# A minibinder for a halobacterial output domain

The starting design is a 91-residue minibinder of helices and β-strands, and it has no reliably modelled position on its target, a halobacterial output domain-containing protein from Natrialbaceae. All structures and outcomes here are computed, and none comes from an assay.

Target sequence: MDSHAPSYQVVEAVAQKEGVSPSELSPPLFHVVDPEALDALAQPDGDSSTPVEITFHYREYVVRVESGPEVSISVEDSTVSVDSSQTASEQPAHFED

Starting design: MKSIEERVKELFERFKEKAKELDDGKESIELFASGKTEILALRKGDKVYVLAKSDNGYFLLRGRRLEGRRVVVPPKSDEEKERALDELESV

The predicted pose of the binder on its target:
């Protein structure tokens, strides 16, 4: 198994936030997104000129996976509900306090 | 009445065949792969649809173009999947 695959990196990042090992994380990632499709979108074999961002909810988090020279993964707490479409590119209406 | 998975499979195979035939500049169809997984990305205006074939079956994701990127979001419900399928099948 390729432990550097984007899908594994997602599970690692979420598990770290939960304080558990990747094997203890529940539900498994495939309940939310096909990990093979995620890997292919984030790291295509051939040349892909179009960057891809995959965004999804997993447990209490919003996960973002960005394709690029190196795959970038961010995991953020989704307890902040934001309506980003109305304020252009930022989410200032949901300042955290 | 066809299942959502069967509809995704038929669309995948149809658009894969179309991508081989067409040098299309109007509806962008991009086929690429990683290992055994094949991805078809279809662009219609500012909407992006992703059909995937993997060892786990056939999958649909949807998205949009944003600032030169494809932002892909898995559908949250069967209703969202059916709506996307209706759009793809009606072309």
């Amino acid at each position: 198994m390729d432990s550097h695959a984007p899908s594994y990196q997602v599970v690692e990042a979420v598990a770290q936030k939960e304080g558990v090992s990747p094997s203890e994380l529940s539900p498994p990632l495939f309940h939310v997104v096909d990990p093979e499709a995620l890997d292919a979108l984030a790291q295509p074999d051939g040349d892909s000129s179009t960057p891809v961002e995959i965004t999804f909810h997993y447990r209490e988090y919003v996960v973002r996976v960005e394709s690029g020279p190196e795959v970038s993964i961010s995991v953020e707490d989704s307890t902040v509900s934001v309506d980003s479409s109305q304020t252009a590119s930022e989410q200032p209406a949901h300042f955290e306090d | 009445m066809k299942s959502i998975e069967e509809r995704v499979k038929e669309l995948f195979e149809r658009f894969k065949e179309k991508a081989k035939e067409l040098d299309d500049g109007k509806e962008s169809i991009e086929l690429f792969a990683s290992g055994k997984t094949e991805i078809l990305a279809l662009r219609k205006g500012d909407k992006v649809y992703v059909l995937a074939k993997s060892d786990n079956g056939y999958f649909l994701l949807r998205g949009r173009r944003l600032e030169g990127r494809r932002v892909v979001v898995p559908p949250k419900s069967d209703e969202e999947k059916e709506r996307a399928l209706d759009e793809l099948e009606s072309v």

Each candidate makes one or more swaps in the parent, the best design so far, and is compared with it.

## The binder's sheet and loops

The first candidate pairs A33L, in the binder's first strand, with G68I in a loop, and is predicted to weaken binding. Both swaps add hydrophobic bulk, but neither design settles on the target, so there are no contacts to explain the result.

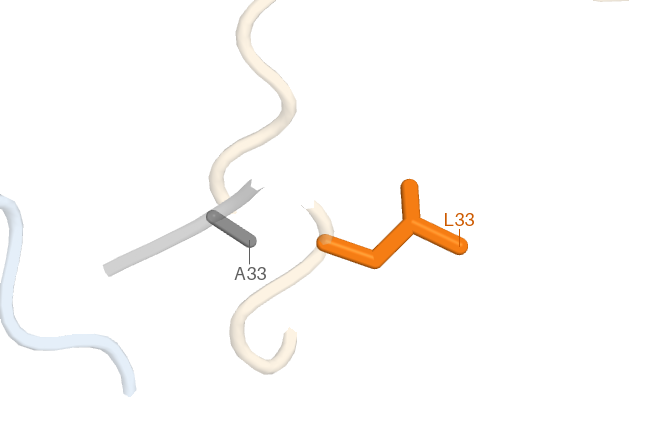
A33L, with the parent laid onto the candidate's pose and no target residue near enough to draw; close-ups show old side chains in gray, new ones in orange and target residues in blue. Throughout, dashed lines are the polar contacts of just the one model drawn; the description keeps to bonds found in a majority of the models.

E30L and I39L, in the first two strands, together with the loop swap S54K, give a poorer predicted binder. Placement on the target remains uncertain, and none of the three can be singled out.

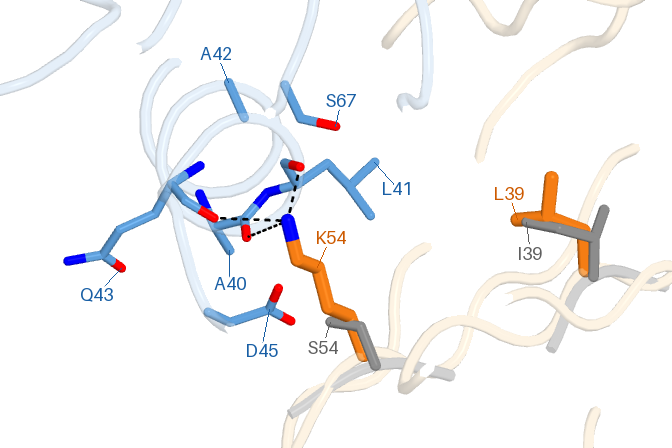
S54K and I39L near target Ala40, Leu41 and Asp45, with the parent laid onto the candidate's pose.

Combining G35R and S54F is predicted to diminish binding. Two small loop residues become large ones, again without a dependable binding geometry. The starting design remains the parent.

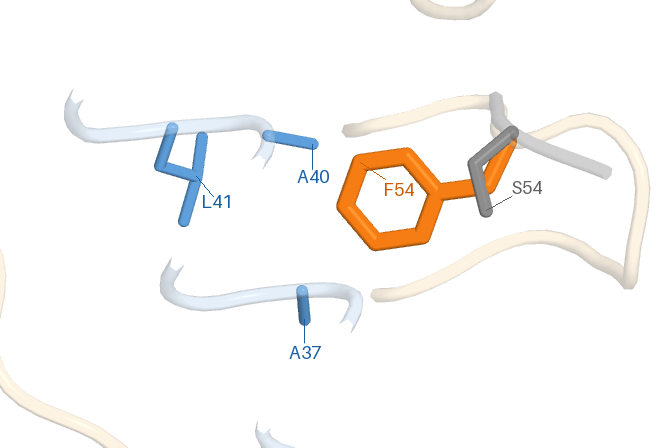
S54F near target Ala37, Ala40 and Leu41, with the parent laid onto the candidate's pose.

L61M, in the fourth strand, is predicted to strengthen binding greatly. The binder now takes a defined position, with its Met61 against Leu41 in a target helix. Methionine is hydrophobic like leucine but unbranched and more flexible, which may let it fit this nonpolar surface more easily. This candidate becomes the parent.

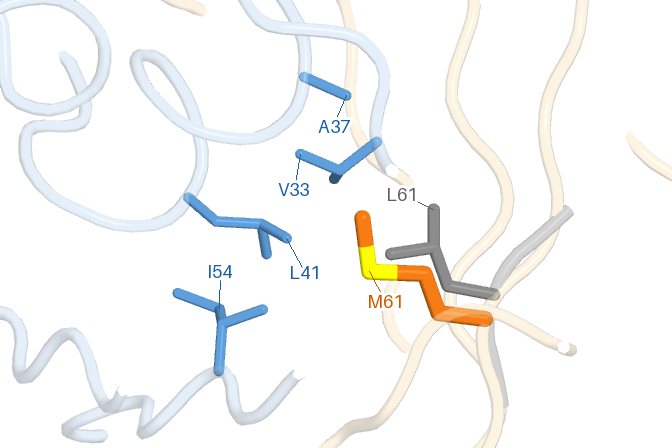
L61M with target Val33, Ala37, Leu41 and Ile54.

## Around the target's Asp34 and Glu36

The loop swap T37S makes a poorer predicted binder. The binder's Thr37 hydrogen-bonds to target Glu36 and rests against target Ala40, whereas serine only grazes Glu36. Both side chains carry a hydroxyl, so threonine's methyl group probably matters, adding nonpolar contact and helping to orient the hydrogen bond. Threonine stays.

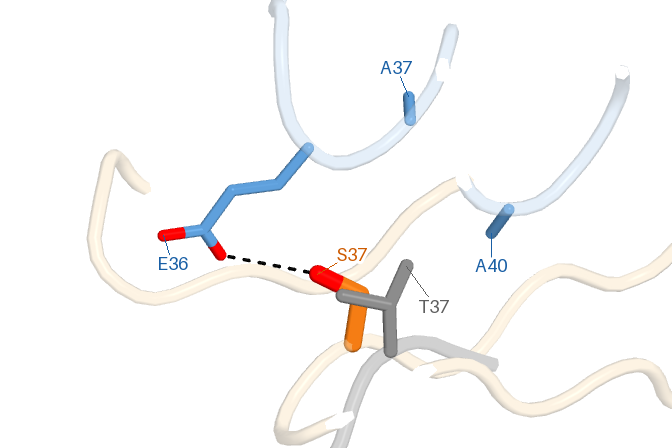
T37S with target Glu36, Ala37 and Ala40.

A52S and F59Y, in the third and fourth strands, are together predicted to weaken binding. The binder's Ala52 lightly touches target Ala37, and serine adds only a glancing contact with target Asp34. Either ring at binder position 59 lies against Asp34. The two added hydroxyls find no hydrogen-bond partner on the target and may be costly to strip of water, though their effects cannot be separated here.

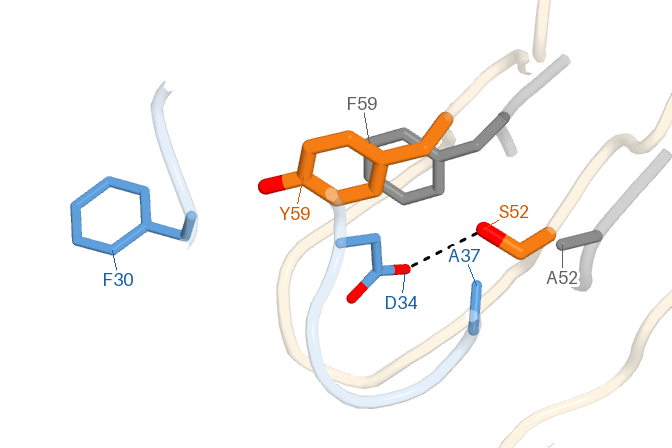
F59Y and A52S with target Phe30, Asp34 and Ala37.

A candidate carrying N56Y, V72L, K76R and E79R is predicted to boost binding. In a binder loop, Tyr56 gives up asparagine's hydrogen bond to target Asp34 and spreads its ring across target Phe30, Asp34, Pro35 and Glu36. In the fifth strand, Leu72 keeps the backbone hydrogen bonds to target Glu53 and Thr55, and extends its side-chain contact from target Ile54 to Val52 as well. The binder's Arg76 reaches target His57, where lysine had no lasting contact, while helix position 79 stays clear of the target.

Elsewhere, binder Asp55, Phe59 and Met61 gain contacts with target Glu36, Val33 and Ile54, respectively. Binder Ala33 and Gly35 lose their backbone hydrogen bonds to target Asp45, and binder Thr37 leaves target Ala40. Broader packing plausibly outweighs these losses, but no swap can take sole credit. All four are carried forward.

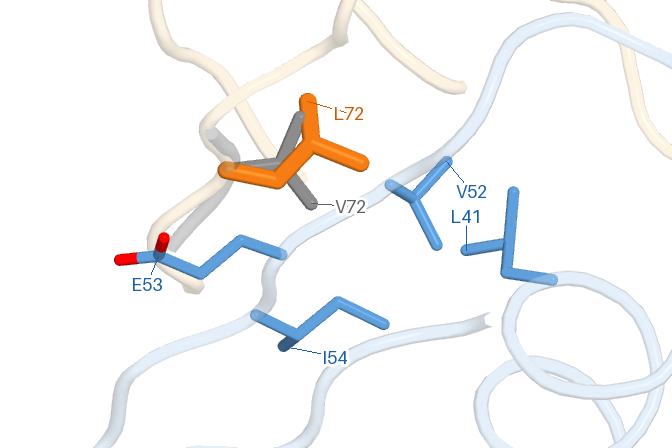
V72L with target Leu41, Val52, Glu53 and Ile54.

K36S leaves predicted binding essentially unchanged. The binder's loop lysine has no persistent target contact, and serine merely brushes target Glu36. The positive charge seems to contribute little despite the nearby acid, and the parent is retained.

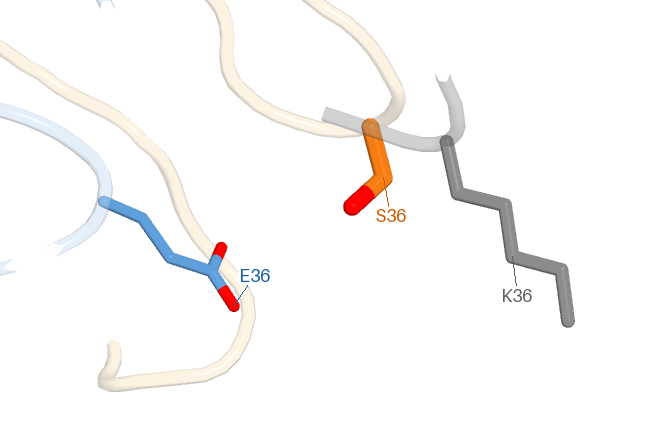
K36S beside target Glu36.

On its own, F59Y also makes little difference to predicted binding and is not adopted. Tyrosine covers target Val33 and Asp34 just as phenylalanine does, suggesting that the ring is the useful part. Binder Phe32, Thr37 and Pro74 pick up contacts with target Pro44, Ala40 and Ile54, to no clear benefit. The result casts some suspicion on A52S in the earlier pair, although the parent has since changed.

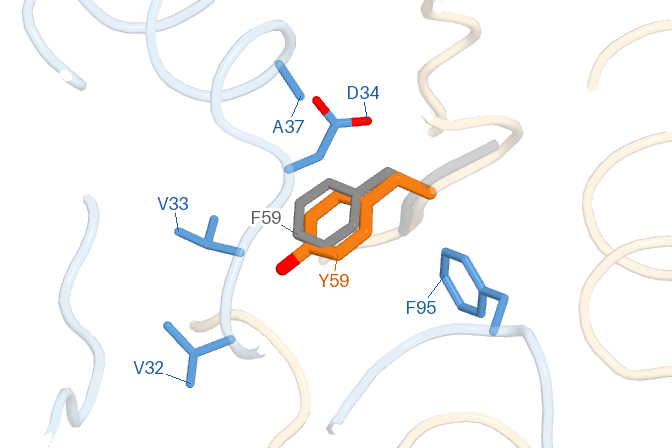
F59Y with target Val32, Val33, Asp34, Ala37 and Phe95, with the parent laid onto the candidate's pose.

L11A, S34E and E80A together yield a better predicted binder. Position 11, in the binder's first helix, is away from the target. The binder's loop residue Ser34 touches target Ala40 and hydrogen-bonds to target Asp45. Glutamate contacts both and bonds to the backbone of Asp45, but also brings two negative charges close together. In the second helix, Ala80 just reaches target Asp97, which Glu80 did not steadily contact. Removing an acid near Asp97 may help, but with binder Met61 also losing target Leu41, the contacts give no clear explanation. The three swaps pass into the new parent.

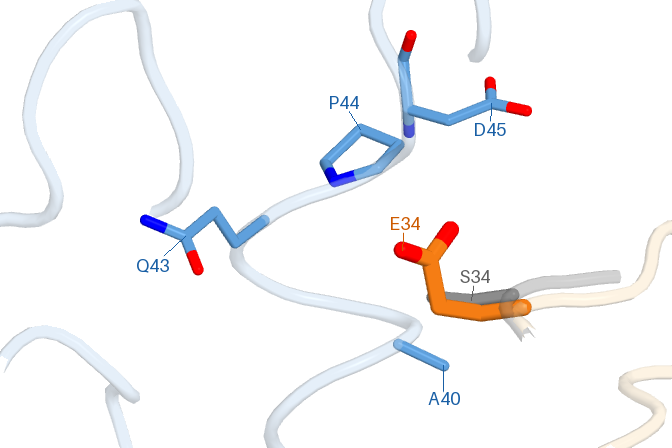
S34E with target Ala40, Gln43, Pro44 and Asp45.

The combination of S54L, R62H and R76M is predicted to weaken binding severely, and the binder no longer has a well-defined position. In the parent, binder Ser54 hydrogen-bonds to target Asp34 and sits against target Glu36, Arg62 skims target Asp97, and Arg76 lies on target His57. Leucine cannot make serine's hydrogen bond, and the other swaps remove two positive charges facing an acidic target. Any of these changes could contribute.

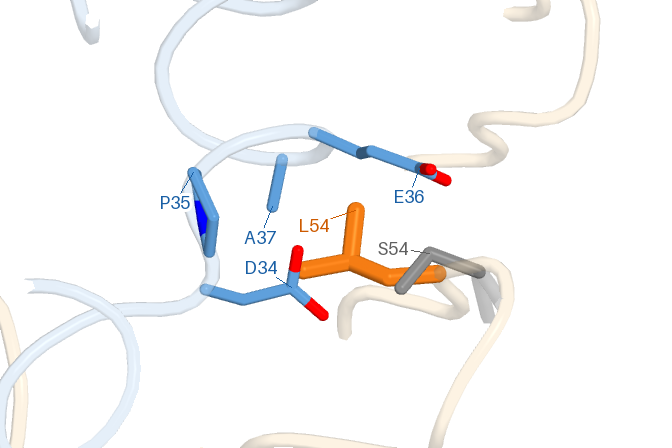
S54L near target Asp34, Pro35, Glu36 and Ala37, with the candidate laid onto the parent's pose.

## The target's strand edge and neighboring surface

F32L with P74V is predicted to strengthen binding. In the first strand, binder Phe32 only brushes target Ala40 and Leu41, and leucine keeps a light touch on Leu41. Just past the fifth strand, Val74 preserves proline's contact with target Phe56 and adds a backbone hydrogen bond to target Thr55. Proline has no backbone NH to donate, so valine plausibly helps by extending the pairing between the two proteins' strands, though it is not tested alone.

Meanwhile, binder Met61 regains target Leu41. Binder Glu34 loses its contact with target Ala40 and its hydrogen bond to Asp45, but also escapes that residue's like charge. Both swaps are kept.

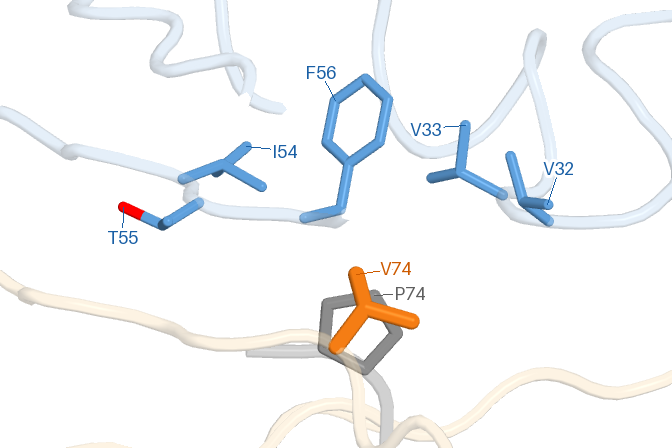
P74V with target Val32, Val33, Ile54, Thr55 and Phe56.

With V74L, predicted binding is greatly diminished. Leucine keeps the backbone bond to target Thr55 and the contact with Phe56, and even adds target Val32 and Val33, so lost contacts do not explain the drop. The longer side chain may crowd a site that accommodates the more compact proline and valine. Valine's β-branching also favors an extended backbone. The parent keeps Val74.

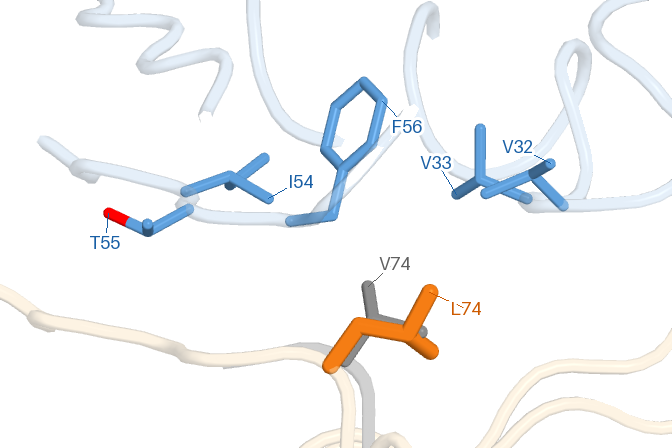
V74L with target Val32, Val33, Ile54, Thr55 and Phe56.

E30R, in the first strand, is about neutral for predicted binding and is set aside. Neither side chain stays in contact with the target, which probably explains why reversing the charge matters so little.

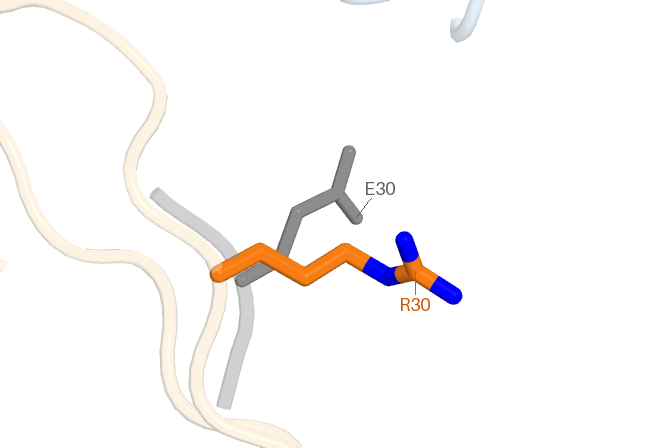
E30R, with no target residue close enough to draw.

R70W, in the fifth strand, gives a predicted binder on a par with the parent. Tryptophan, like arginine, lies on target Thr50 and Val52 and makes backbone hydrogen bonds with target Pro51 and Glu53, while binder Ala80 slips off target Asp97. This position seems to work mainly through its backbone, with either large side chain supplying the packing. Arginine is retained.

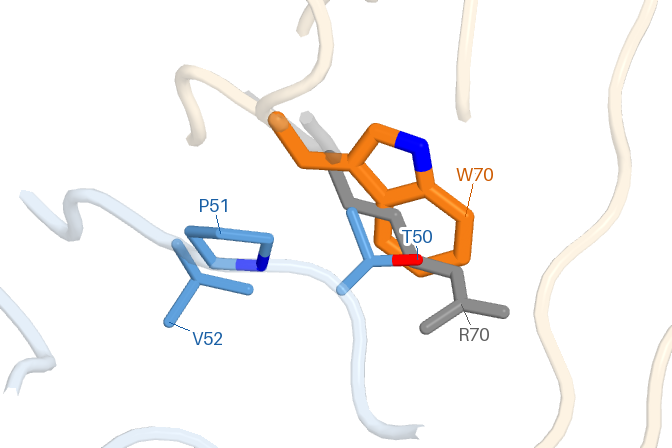
R70W with target Thr50, Pro51 and Val52.

The single swap S54R produces a much poorer predicted binder. Arginine forms a salt bridge with target Asp34, replacing serine's hydrogen bond to it and contact with Glu36. However, binder Ile39 loses target Leu41 and binder Tyr56 loses target Pro35, while binder Asp55 moves away from the like charge of target Glu36. The long side chain probably displaces the loop and loosens nearby packing. Lysine, phenylalanine and leucine here also appear only in poorer candidates, albeit alongside other swaps. Serine stays.

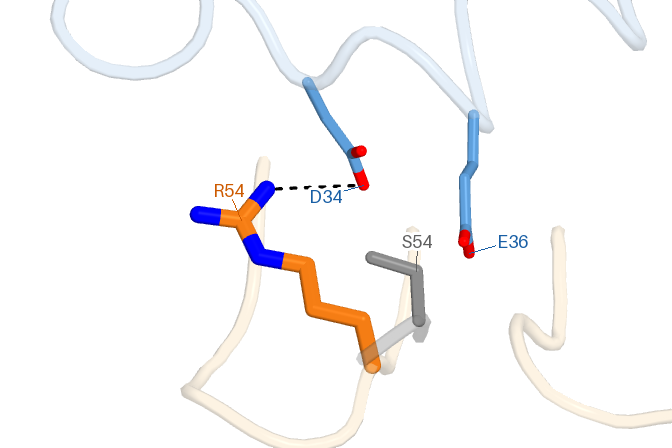
S54R with target Asp34 and Glu36.

Brought together, K36S, F59Y and R70W are predicted to weaken binding, although each is roughly neutral alone in the parent it was tried on. Binder position 36 grazes target Glu36 either way, and Trp70 reproduces arginine's contacts. Binder Tyr59 keeps target Val33 and Asp34 and adds a hydrogen bond to the backbone of target Phe30. Binder Val74 gains target Val33, while binder Ala80 loses target Asp97. These shifts do not clearly account for the decline, and the swaps are not adopted.

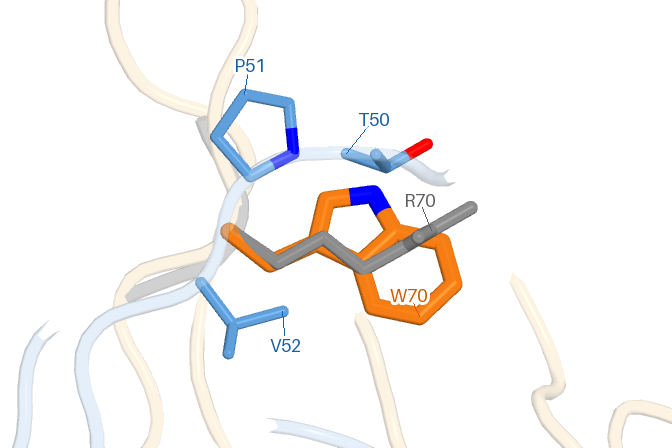
R70W in the three-swap candidate, with target Thr50, Pro51 and Val52.

## The assembled interface

The best design carries L11A, F32L, S34E, N56Y, L61M, V72L, P74V, K76R, E79R and E80A. It is predicted to bind far more strongly than the starting design, through a confidently modelled interface.

Final design: MKSIEERVKEAFERFKEKAKELDDGKESIELLAEGKTEILALRKGDKVYVLAKSDYGYFLMRGRRLEGRRVLVVPRSDRAKERALDELESV

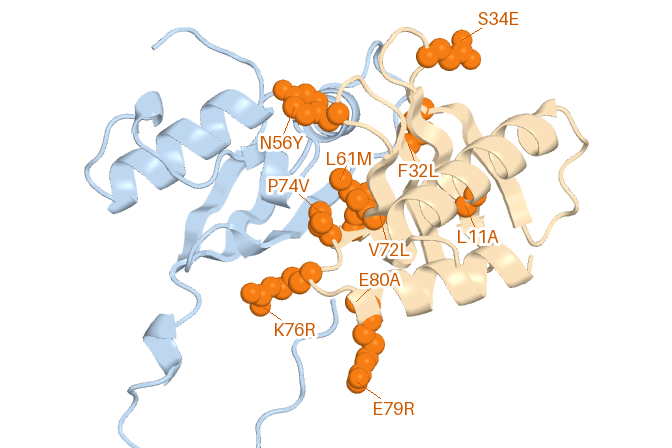
The final complex, with the target in pale blue, the binder in pale orange and side chains that differ from the start as orange spheres.

The predictions favor a binder that pairs with the target's exposed strand, using the backbone of binder positions 70, 72 and 74 to hydrogen-bond with target Pro51, Glu53 and Thr55. Position 70 accepts arginine or tryptophan, leucine at 72 covers target Ile54, and compact valine at 74 sits against target Phe56. Beside this pairing, flexible Met61 of the binder spans target Leu41 and Ile54, with binder Ile39 and Val50 also covering Leu41.

Around target Asp34 and Glu36, the predictions favor small hydrogen-bonding side chains, namely binder Ser54 and Thr37. Aromatic rings at binder positions 56 and 59 cover the adjoining surface, including target Phe30, Val33 and Pro35. At the rim, binder Arg62 and Arg69 form salt bridges with target Asp97 and Glu53, and binder Arg76 rests on target His57, though their individual contributions are untested.

The predictions argue against bulk at binder position 54, leucine at 74 and trimming Thr37 to serine. They also caution that an extra contact or salt bridge can accompany weaker predicted binding, and that swaps tolerated singly may not be tolerated together.